# Side-chain requirements for a minibinder against a MoaD/ThiS family protein

An exposed hydrophobic patch bordered by charges of both signs poses a double problem: a binder must cover the nonpolar surface while accommodating polar groups that water already solvates well. The MoaD/ThiS family protein from a Candidatus Lokiarchaeota archaeon presents such a site, approached here by a helical minibinder of 64 residues.

Target sequence: MIMKVEILYFADFKDITGKDREFLELKENTVEGLTSEILSKYNPLKNLIWDEEIKKLKGNISIVINDKLITDKNKGETELIDGDKVAFLLPFAGG

Starting binder sequence: MSAEEILEELLERRESFLEFLEQFDGDAARIARAVLKNSPDEEFPKILYHNAREDLLKLAAERR

Structure prediction before any mutation:
Amino acid sequence: MIMKVEILYFADFKDITGKDREFLELKENTVEGLTSEILSKYNPLKNLIWDEEIKKLKGNISIVINDKLITDKNKGETELIDGDKVAFLLPFAGG
Amino acid sequence: MSAEEILEELLERRESFLEFLEQFDGDAARIARAVLKNSPDEEFPKILYHNAREDLLKLAAERR
Repeated sequence: MIMKVEILYFADFKDITGKDREFLELKENTVEGLTSEILSKYNPLKNLIWDEEIKKLKGNISIVINDKLITDKNKGETELIDGDKVAFLLPFAGG
Repeated sequence: MSAEEILEELLERRESFLEFLEQFDGDAARIARAVLKNSPDEEFPKILYHNAREDLLKLAAERR
């Protein structure tokens, strides 16, 4: 059975990918697995969402999975299932 | 009232924004609802404006 998720691209994600959304087959069915797939495909996204020092998603990135907002530091371990719709949300920078 | 003015007004009040979103089922509405339900008052306007402004303006325009 092929596991597919739908990733939605907003703001800078849309600009970098050139797409509003994309269906992806995952090797690992977690948020971290999804992250690995999109970073492999769109290297510049690394600067937006990836913390190279700890090898995890940046702590200030929020994830929406279907109707739930996930903000905790273990968000990368969250399991995904076939048909999930996922979005990465950038915090308002700086200030 | 312009779509921009409608959106700015919605960003001021969580409950009004949730009520507005009840009429929509698209992806932007779903994202906005998730943020509104799970973010504090000082955060949800920044998150939604930064990430979904264009999509939410389209929804505000459709309300008329």

The target's nonpolar surface includes Leu8, Val64 and Leu89 on strands and Phe10, Leu69, Leu90 and Phe92 in loops. The binder meets it mainly through helices 3 and 4. All structures here are predicted, and every change in binding is computed from them, not measured. Each mutant is made from, and compared with, the current lead, which is initially the starting design. Residues belong to the binder unless assigned to the target.

## 1. Arg30Leu and Ser39Asn

The predicted effect of Arg30Leu with Ser39Asn is impaired binding. In the current lead, Arg30 on helix 3 rests against target Asn66, near the like charge of target Lys85, while loop residue Ser39 grazes target Leu69. The mutant cannot be placed reliably on the target, so its contacts offer no explanation. Neither edit is kept.

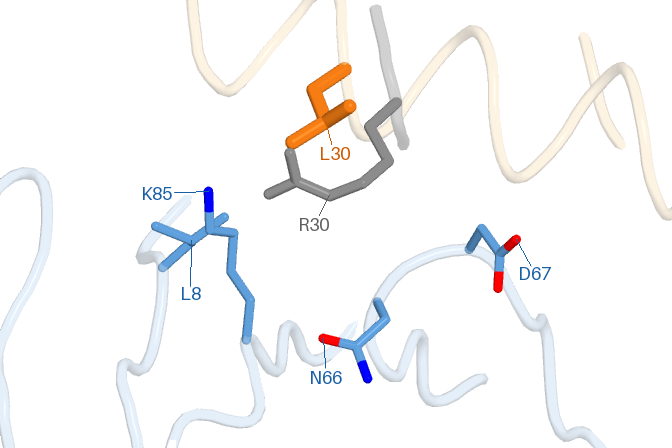
Arg30Leu beside target Asn66, Asp67 and Lys85, with the old side chain in gray, the new in orange and target residues in blue. Each close-up shows one of several predicted models, with close polar atoms joined by dashes; the text goes by what most predictions agree on, which may be fewer bonds.

## 2. His50Arg and Asp55Glu

The computed binding call for His50Arg with Asp55Glu is a gain. On helix 4, Arg50 preserves the histidine's packing against target Leu90 and Phe92 and adds a salt bridge to target Asp12. Glu55 stays against target Phe10 and also reaches target Lys14. Charge pairing beside the hydrophobic patch plausibly accounts for the gain, although neither edit is tested alone. This mutant becomes the current lead.

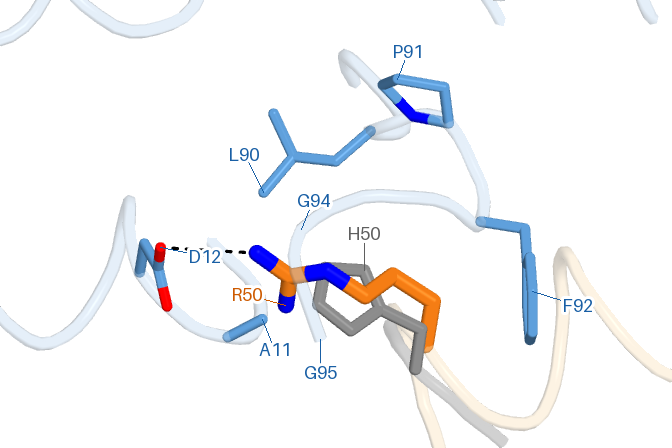
His50Arg among target Asp12, Leu90, Pro91 and Phe92.

## 3. Asn38Gly

The modelled verdict on Asn38Gly is improved binding. Asn38 on helix 3 lies against target Leu69, which glycine only brushes; meanwhile Ile31 gains contact with target Leu8. Removing the side chain may let the helix settle more favorably on the target's strands. The edit joins the current lead.

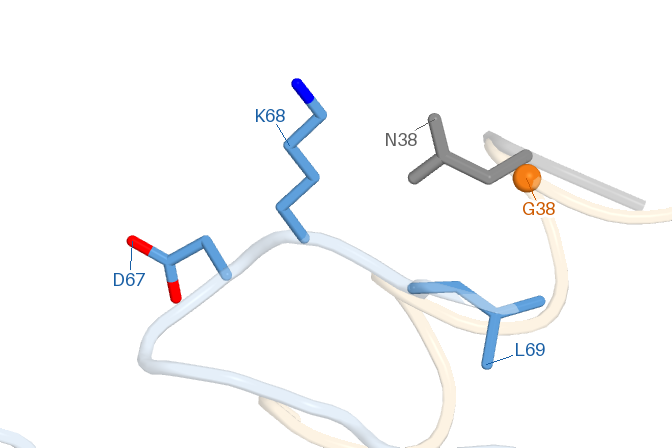
Asn38Gly next to target Asp67, Lys68 and Leu69.

## 4. Arg33Lys

Arg33Lys is predicted to make little difference. Neither side chain at this helix 3 position engages the target persistently, and the positive charge is conserved. Nearby, Arg30 exchanges the salt bridge it now makes with target Asp67 for simple packing. The current lead stands.

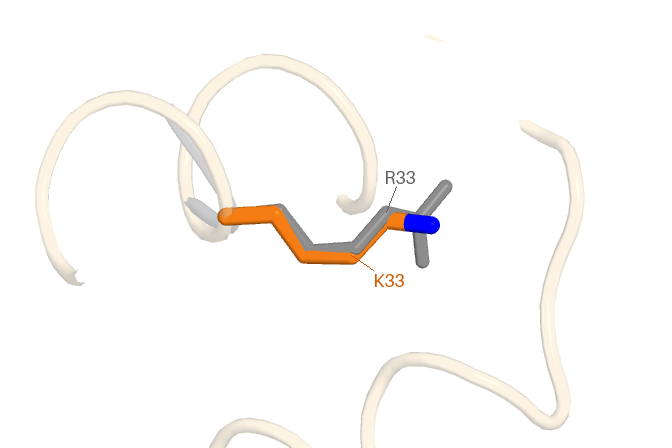
Arg33Lys, with no target residue close enough to be drawn.

## 5. Ile47Val and Ala52Phe

For Ile47Val with Ala52Phe, both on helix 4, the computed call is a loss. Position 47 shifts from target Leu89 to target Pro91 and Phe92, while Phe52 meets target Phe10 and Leu89 where alanine makes no lasting contact. On helix 3, Ile31 loses target Leu8 and Leu89, and Ala34 loses target Val64. The new packing appears to come at the expense of the old, and both edits are dropped.

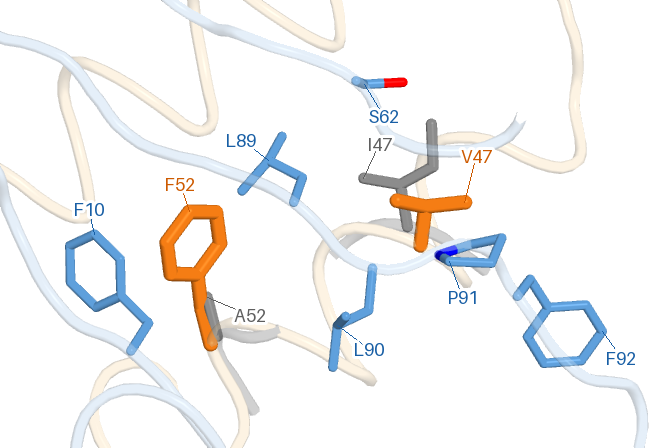
Ile47Val and Ala52Phe near target Phe10, Leu89, Pro91 and Phe92.

## 6. Ala52Phe

The verdict on Ala52Phe alone is reduced predicted binding. The ring again reaches target Phe10 and Leu89, Arg50 gains target Pro91, and Arg30 moves clear of target Lys85. These apparently favorable contacts do not explain the loss, but the edit is evidently unfavorable even without Ile47Val. Ala52 stays.

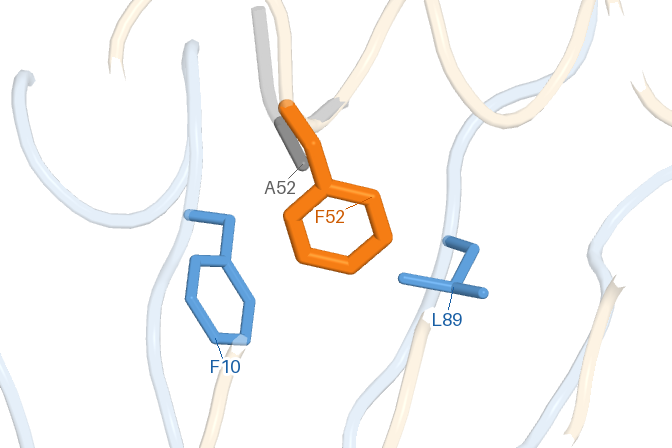
Ala52Phe beside target Phe10 and Leu89.

## 7. Lys46Gln and Tyr49Lys

Lys46Gln with Tyr49Lys is expected to leave binding much as it is. On helix 4, glutamine lies against target Phe92 as lysine does, suggesting that this contact needs no charge. Position 49 has no regular target partner in either form. Ile47 loses contact with target Leu89 at no evident net cost, and the current lead is retained.

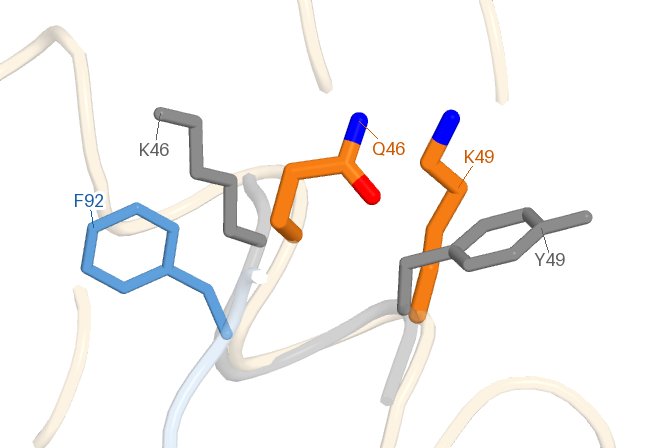
Lys46Gln and Tyr49Lys with target Phe92.

## 8. Ile31Thr and Glu55Asp

The modelled call for Ile31Thr with Glu55Asp is no change. The smaller threonine keeps target Phe10 and Leu89 but gives up target Leu8 and Val64. Asp55 holds the salt bridge to target Lys14 while leaving target Phe10. The surviving interactions seem sufficient, but the edits are not adopted.

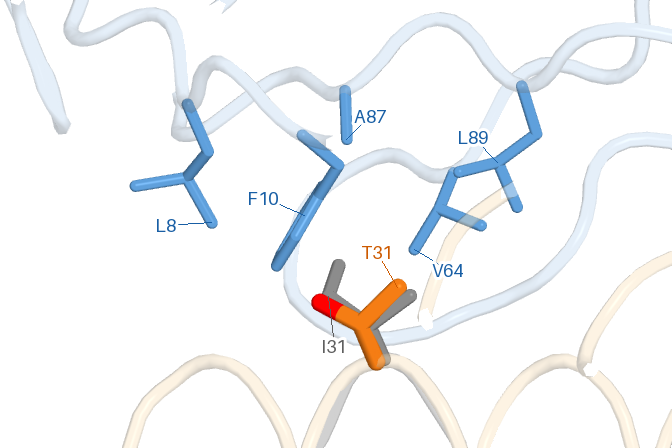
Ile31Thr among target Leu8, Phe10, Val64 and Leu89.

## 9. Ala34Asp and Asn51Tyr

The computed verdict on Ala34Asp with Asn51Tyr is greatly reduced binding. In the current lead, Ala34 on helix 3 nestles against target Val64, Asp67 and Lys68. Asn51 on helix 4 contacts target Leu89 and Leu90 and hydrogen-bonds to the latter's backbone. No dependable complex emerges for the mutant, which is discarded. An acid beside target Asp67, or a ring displacing the hydrogen-bonding amide, could be responsible.

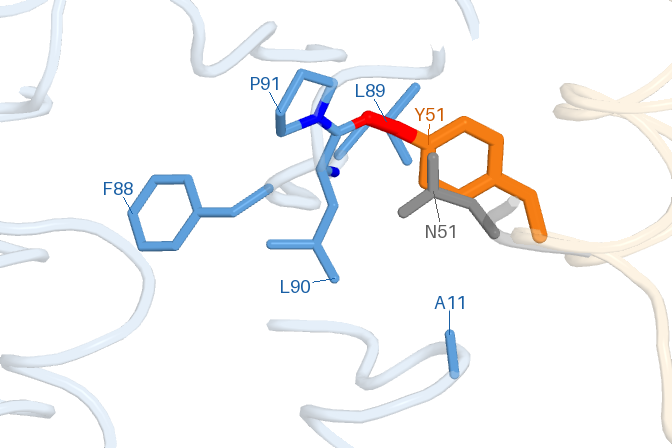
Asn51Tyr near target Phe88, Leu89, Leu90 and Pro91.

## 10. Arg30Glu and Val35Ile

Arg30Glu with Val35Ile is predicted to impair binding. The charge reversal replaces a salt bridge to target Asp67 with one to target Lys85. Further along helix 3, Val35 only skims target Val64, Leu69 and Leu89; isoleucine presses on that Leu89, which Ile31 then loses. The mutant may simply trade existing interactions for poorer ones. It is set aside.

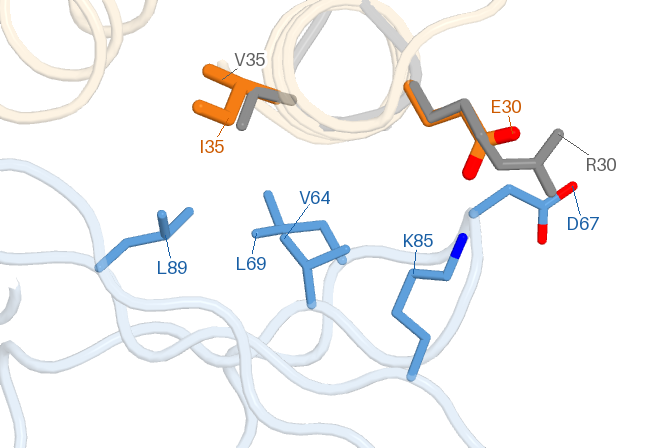
Arg30Glu and Val35Ile with target Val64, Asp67, Lys85 and Leu89.

## 11. Lys37Glu, Pro45Lys, Lys46Gln and Glu55Asp

The computed call for Lys37Glu, Pro45Lys, Lys46Gln and Glu55Asp together is a loss. Positions 37 on helix 3 and 45 on helix 4 have no stable target contact before or after. Gln46 keeps target Phe92, Asp55 keeps target Phe10 and Lys14, and Arg30 gains packing against target Asp67. The contacts leave the loss unexplained, and the current lead stands.

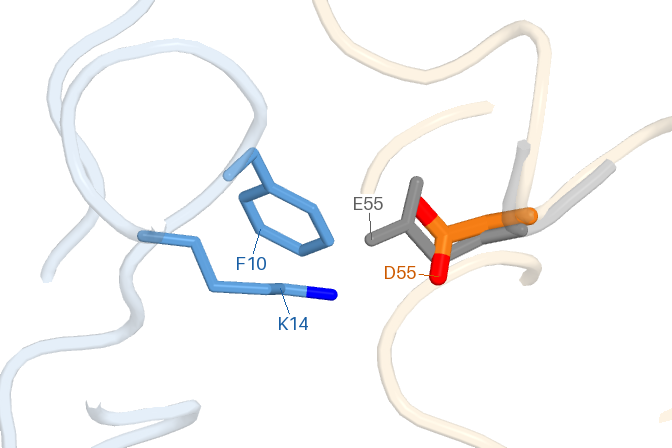
Glu55Asp beside target Phe10 and Lys14.

## 12. Ala34Arg and Asn51Phe

The verdict on Ala34Arg with Asn51Phe is a large fall in predicted binding, with no trustworthy bound arrangement. Arginine may not fit where alanine meets target Val64, Asp67 and Lys68, and a phenyl ring cannot hydrogen-bond to the backbone of target Leu90. Together with mutant 9, this suggests a need for a small residue at 34, the amide at 51, or both. Neither edit is kept.

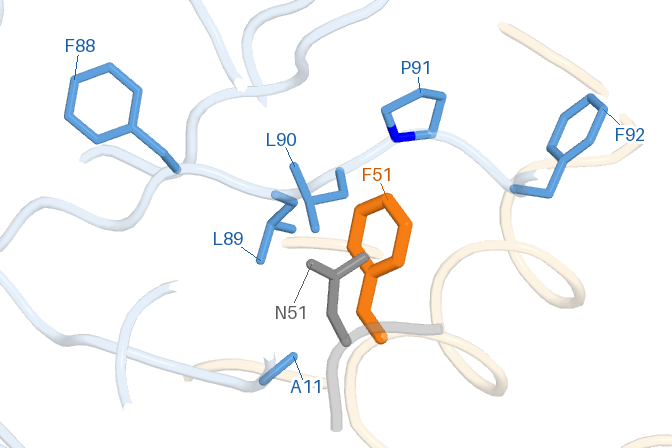
Asn51Phe, with the mutant laid onto the current lead's pose, near target Leu89, Leu90 and Phe92.

## 13. Asp27Glu and Arg30Leu

Asp27Glu with Arg30Leu is expected to weaken binding. Asp27 on helix 3 sits against target Leu8, near target Glu6, and forms salt bridges with target Arg21 and Lys85. Glutamate preserves all of this except the bridge to lysine. Leu30 touches target Asn66 but forfeits the pairing with target Asp67. Lost charge pairing is a plausible cause, and the mutant is dropped.

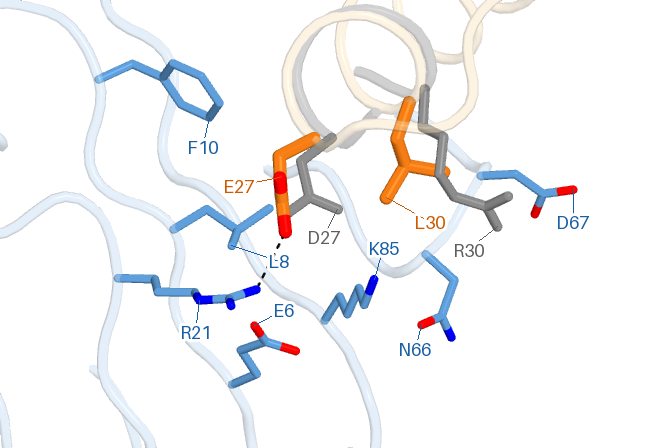
Asp27Glu and Arg30Leu among target Arg21, Asn66, Asp67 and Lys85.

## 14. Asp27Trp

The modelled call for Asp27Trp is a loss. Tryptophan lies against target Leu8 and Lys85 and removes the like-charge approach to target Glu6, but it forms no salt bridges. Pairing with target Arg21 and Lys85 thus appears to be worth more than aromatic bulk. Asp27 stays.

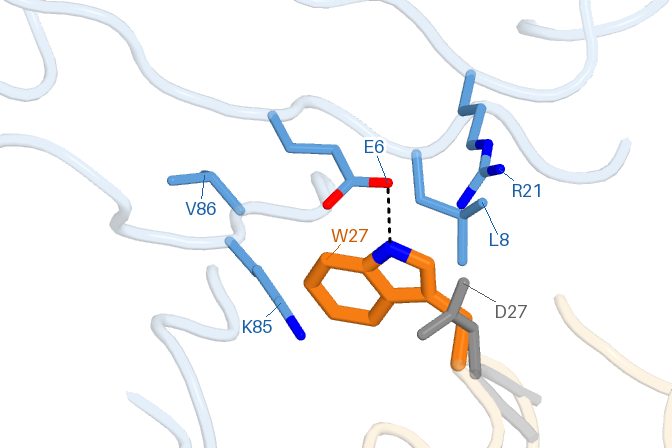
Asp27Trp near target Glu6, Leu8, Arg21 and Lys85.

## 15. Asp27Pro and Glu55Arg

The computed verdict on Asp27Pro with Glu55Arg is sharply reduced binding. The edits remove the acids that pair with target Arg21, Lys85 and Lys14. Proline may also disturb helix 3, and Arg55 may repel target Lys14, but the mutant's placement is too uncertain to support either idea directly. The current lead is retained.

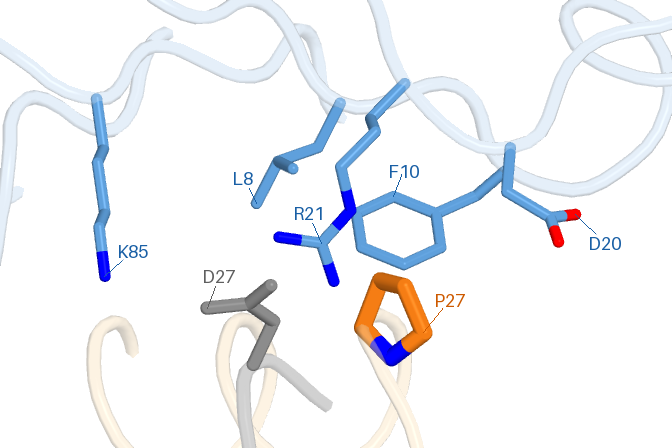
Asp27Pro with target Leu8, Phe10, Arg21 and Lys85.

## 16. Gln23Ala, Ile31Thr, Pro40Gly and Glu55Asp

Gln23Ala, Ile31Thr, Pro40Gly and Glu55Asp together give a predicted improvement. Thr31 again keeps only target Phe10 and Leu89, Asp55 retains target Phe10 and Lys14, and Arg30 gains packing against target Asp67. Positions 23, on helix 2, and 40, in a loop, make no sustained target contact in either form.

Because the edits at 31 and 55 are jointly neutral in mutant 8, the difference points to Gln23Ala, Pro40Gly or their combination with that pair. Helix stability or loop freedom could contribute, though the contacts do not settle this. All four edits enter the current lead.

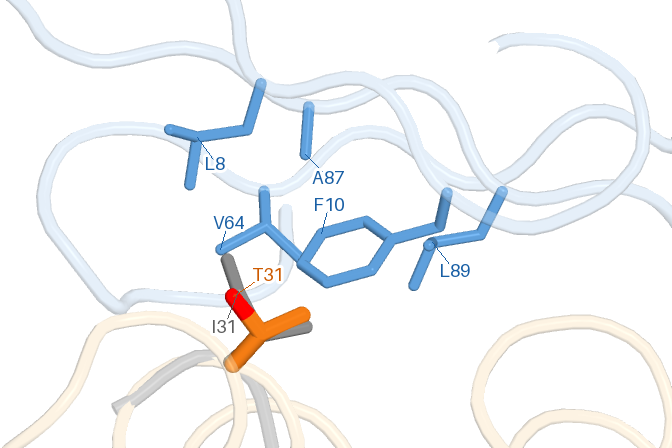
Ile31Thr beside target Leu8, Phe10, Val64 and Leu89.

## 17. Lys46Arg

The computed call for Lys46Arg is no change. Arginine rests against target Phe92, as lysine and glutamine do, so several long side chains seem able to serve here. Lys46 remains.

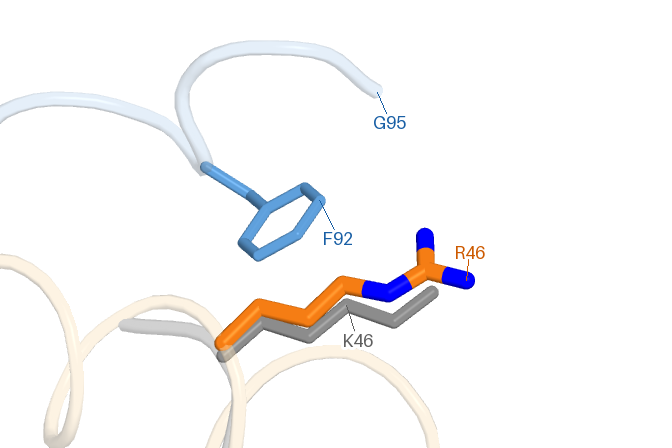
Lys46Arg near target Phe92 and Gly95.

## 18. Arg13Asn and Ser39Met

The modelled verdict on Arg13Asn with Ser39Met is improved binding. Both positions lie in loops, and 13 has no consistent target partner before or after. Methionine packs against target Leu69, which serine scarcely reaches. Covering this leucine is the likeliest explanation, although the edits are not tested separately. Both are kept.

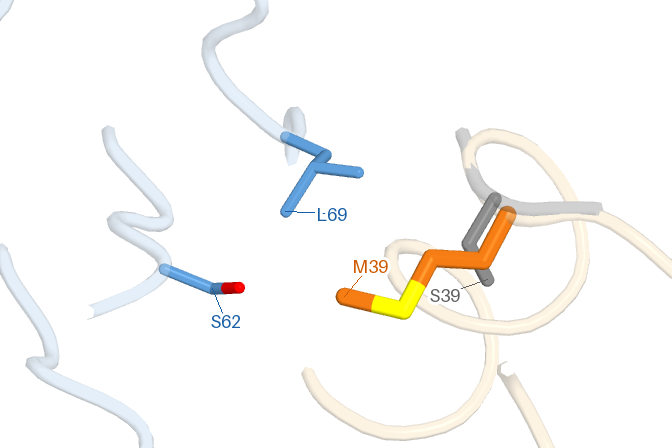
Ser39Met beside target Ser62 and Leu69.

## The final design and the preferences of the site

Mutant 18 is the best design overall, with predicted binding far better than at the start. It carries Arg13Asn, Gln23Ala, Ile31Thr, Asn38Gly, Ser39Met, Pro40Gly and His50Arg, while position 55 has returned to aspartate.

Final binder sequence: MSAEEILEELLENRESFLEFLEAFDGDAARTARAVLKGMGDEEFPKILYRNAREDLLKLAAERR

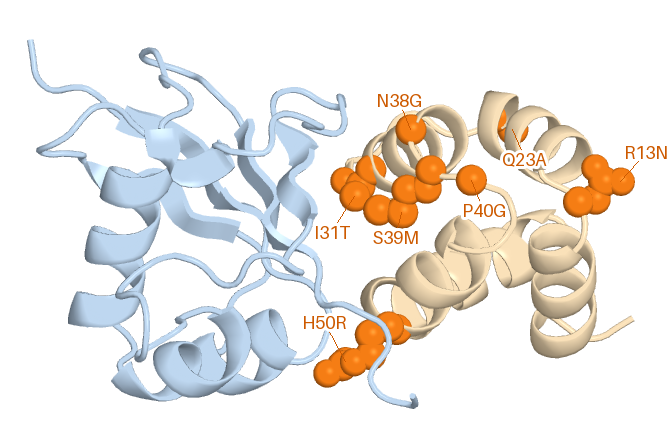
The final complex, with the target in pale blue, the binder in pale orange and side chains that differ from the start as orange spheres.

At the center of the site, the predictions favor compact side chains: isoleucine or threonine at 31 against target Phe10 and Leu89, alanine at 34 against target Val64, isoleucine at 47 against target Leu89, and asparagine at 51 for the backbone of target Leu90. Around the rim, they favor complementary charges: Asp27 for target Arg21 and Lys85, Arg30 for target Asp67, Arg50 for target Asp12, and either acid at 55 for target Lys14. Near target Leu69 they prefer glycine at 38 and probably methionine at 39, while position 46 accepts various long side chains against target Phe92.

The predictions disfavor tryptophan at 27, phenylalanine at 52 and the combinations that replace Arg30. The largest computed losses follow a charge at 34 combined with an aromatic ring at 51, or Pro27 combined with Arg55. Many of these preferences rest on grouped edits, but together they favor preserving the existing fit and charge pairing over adding bulk at the center.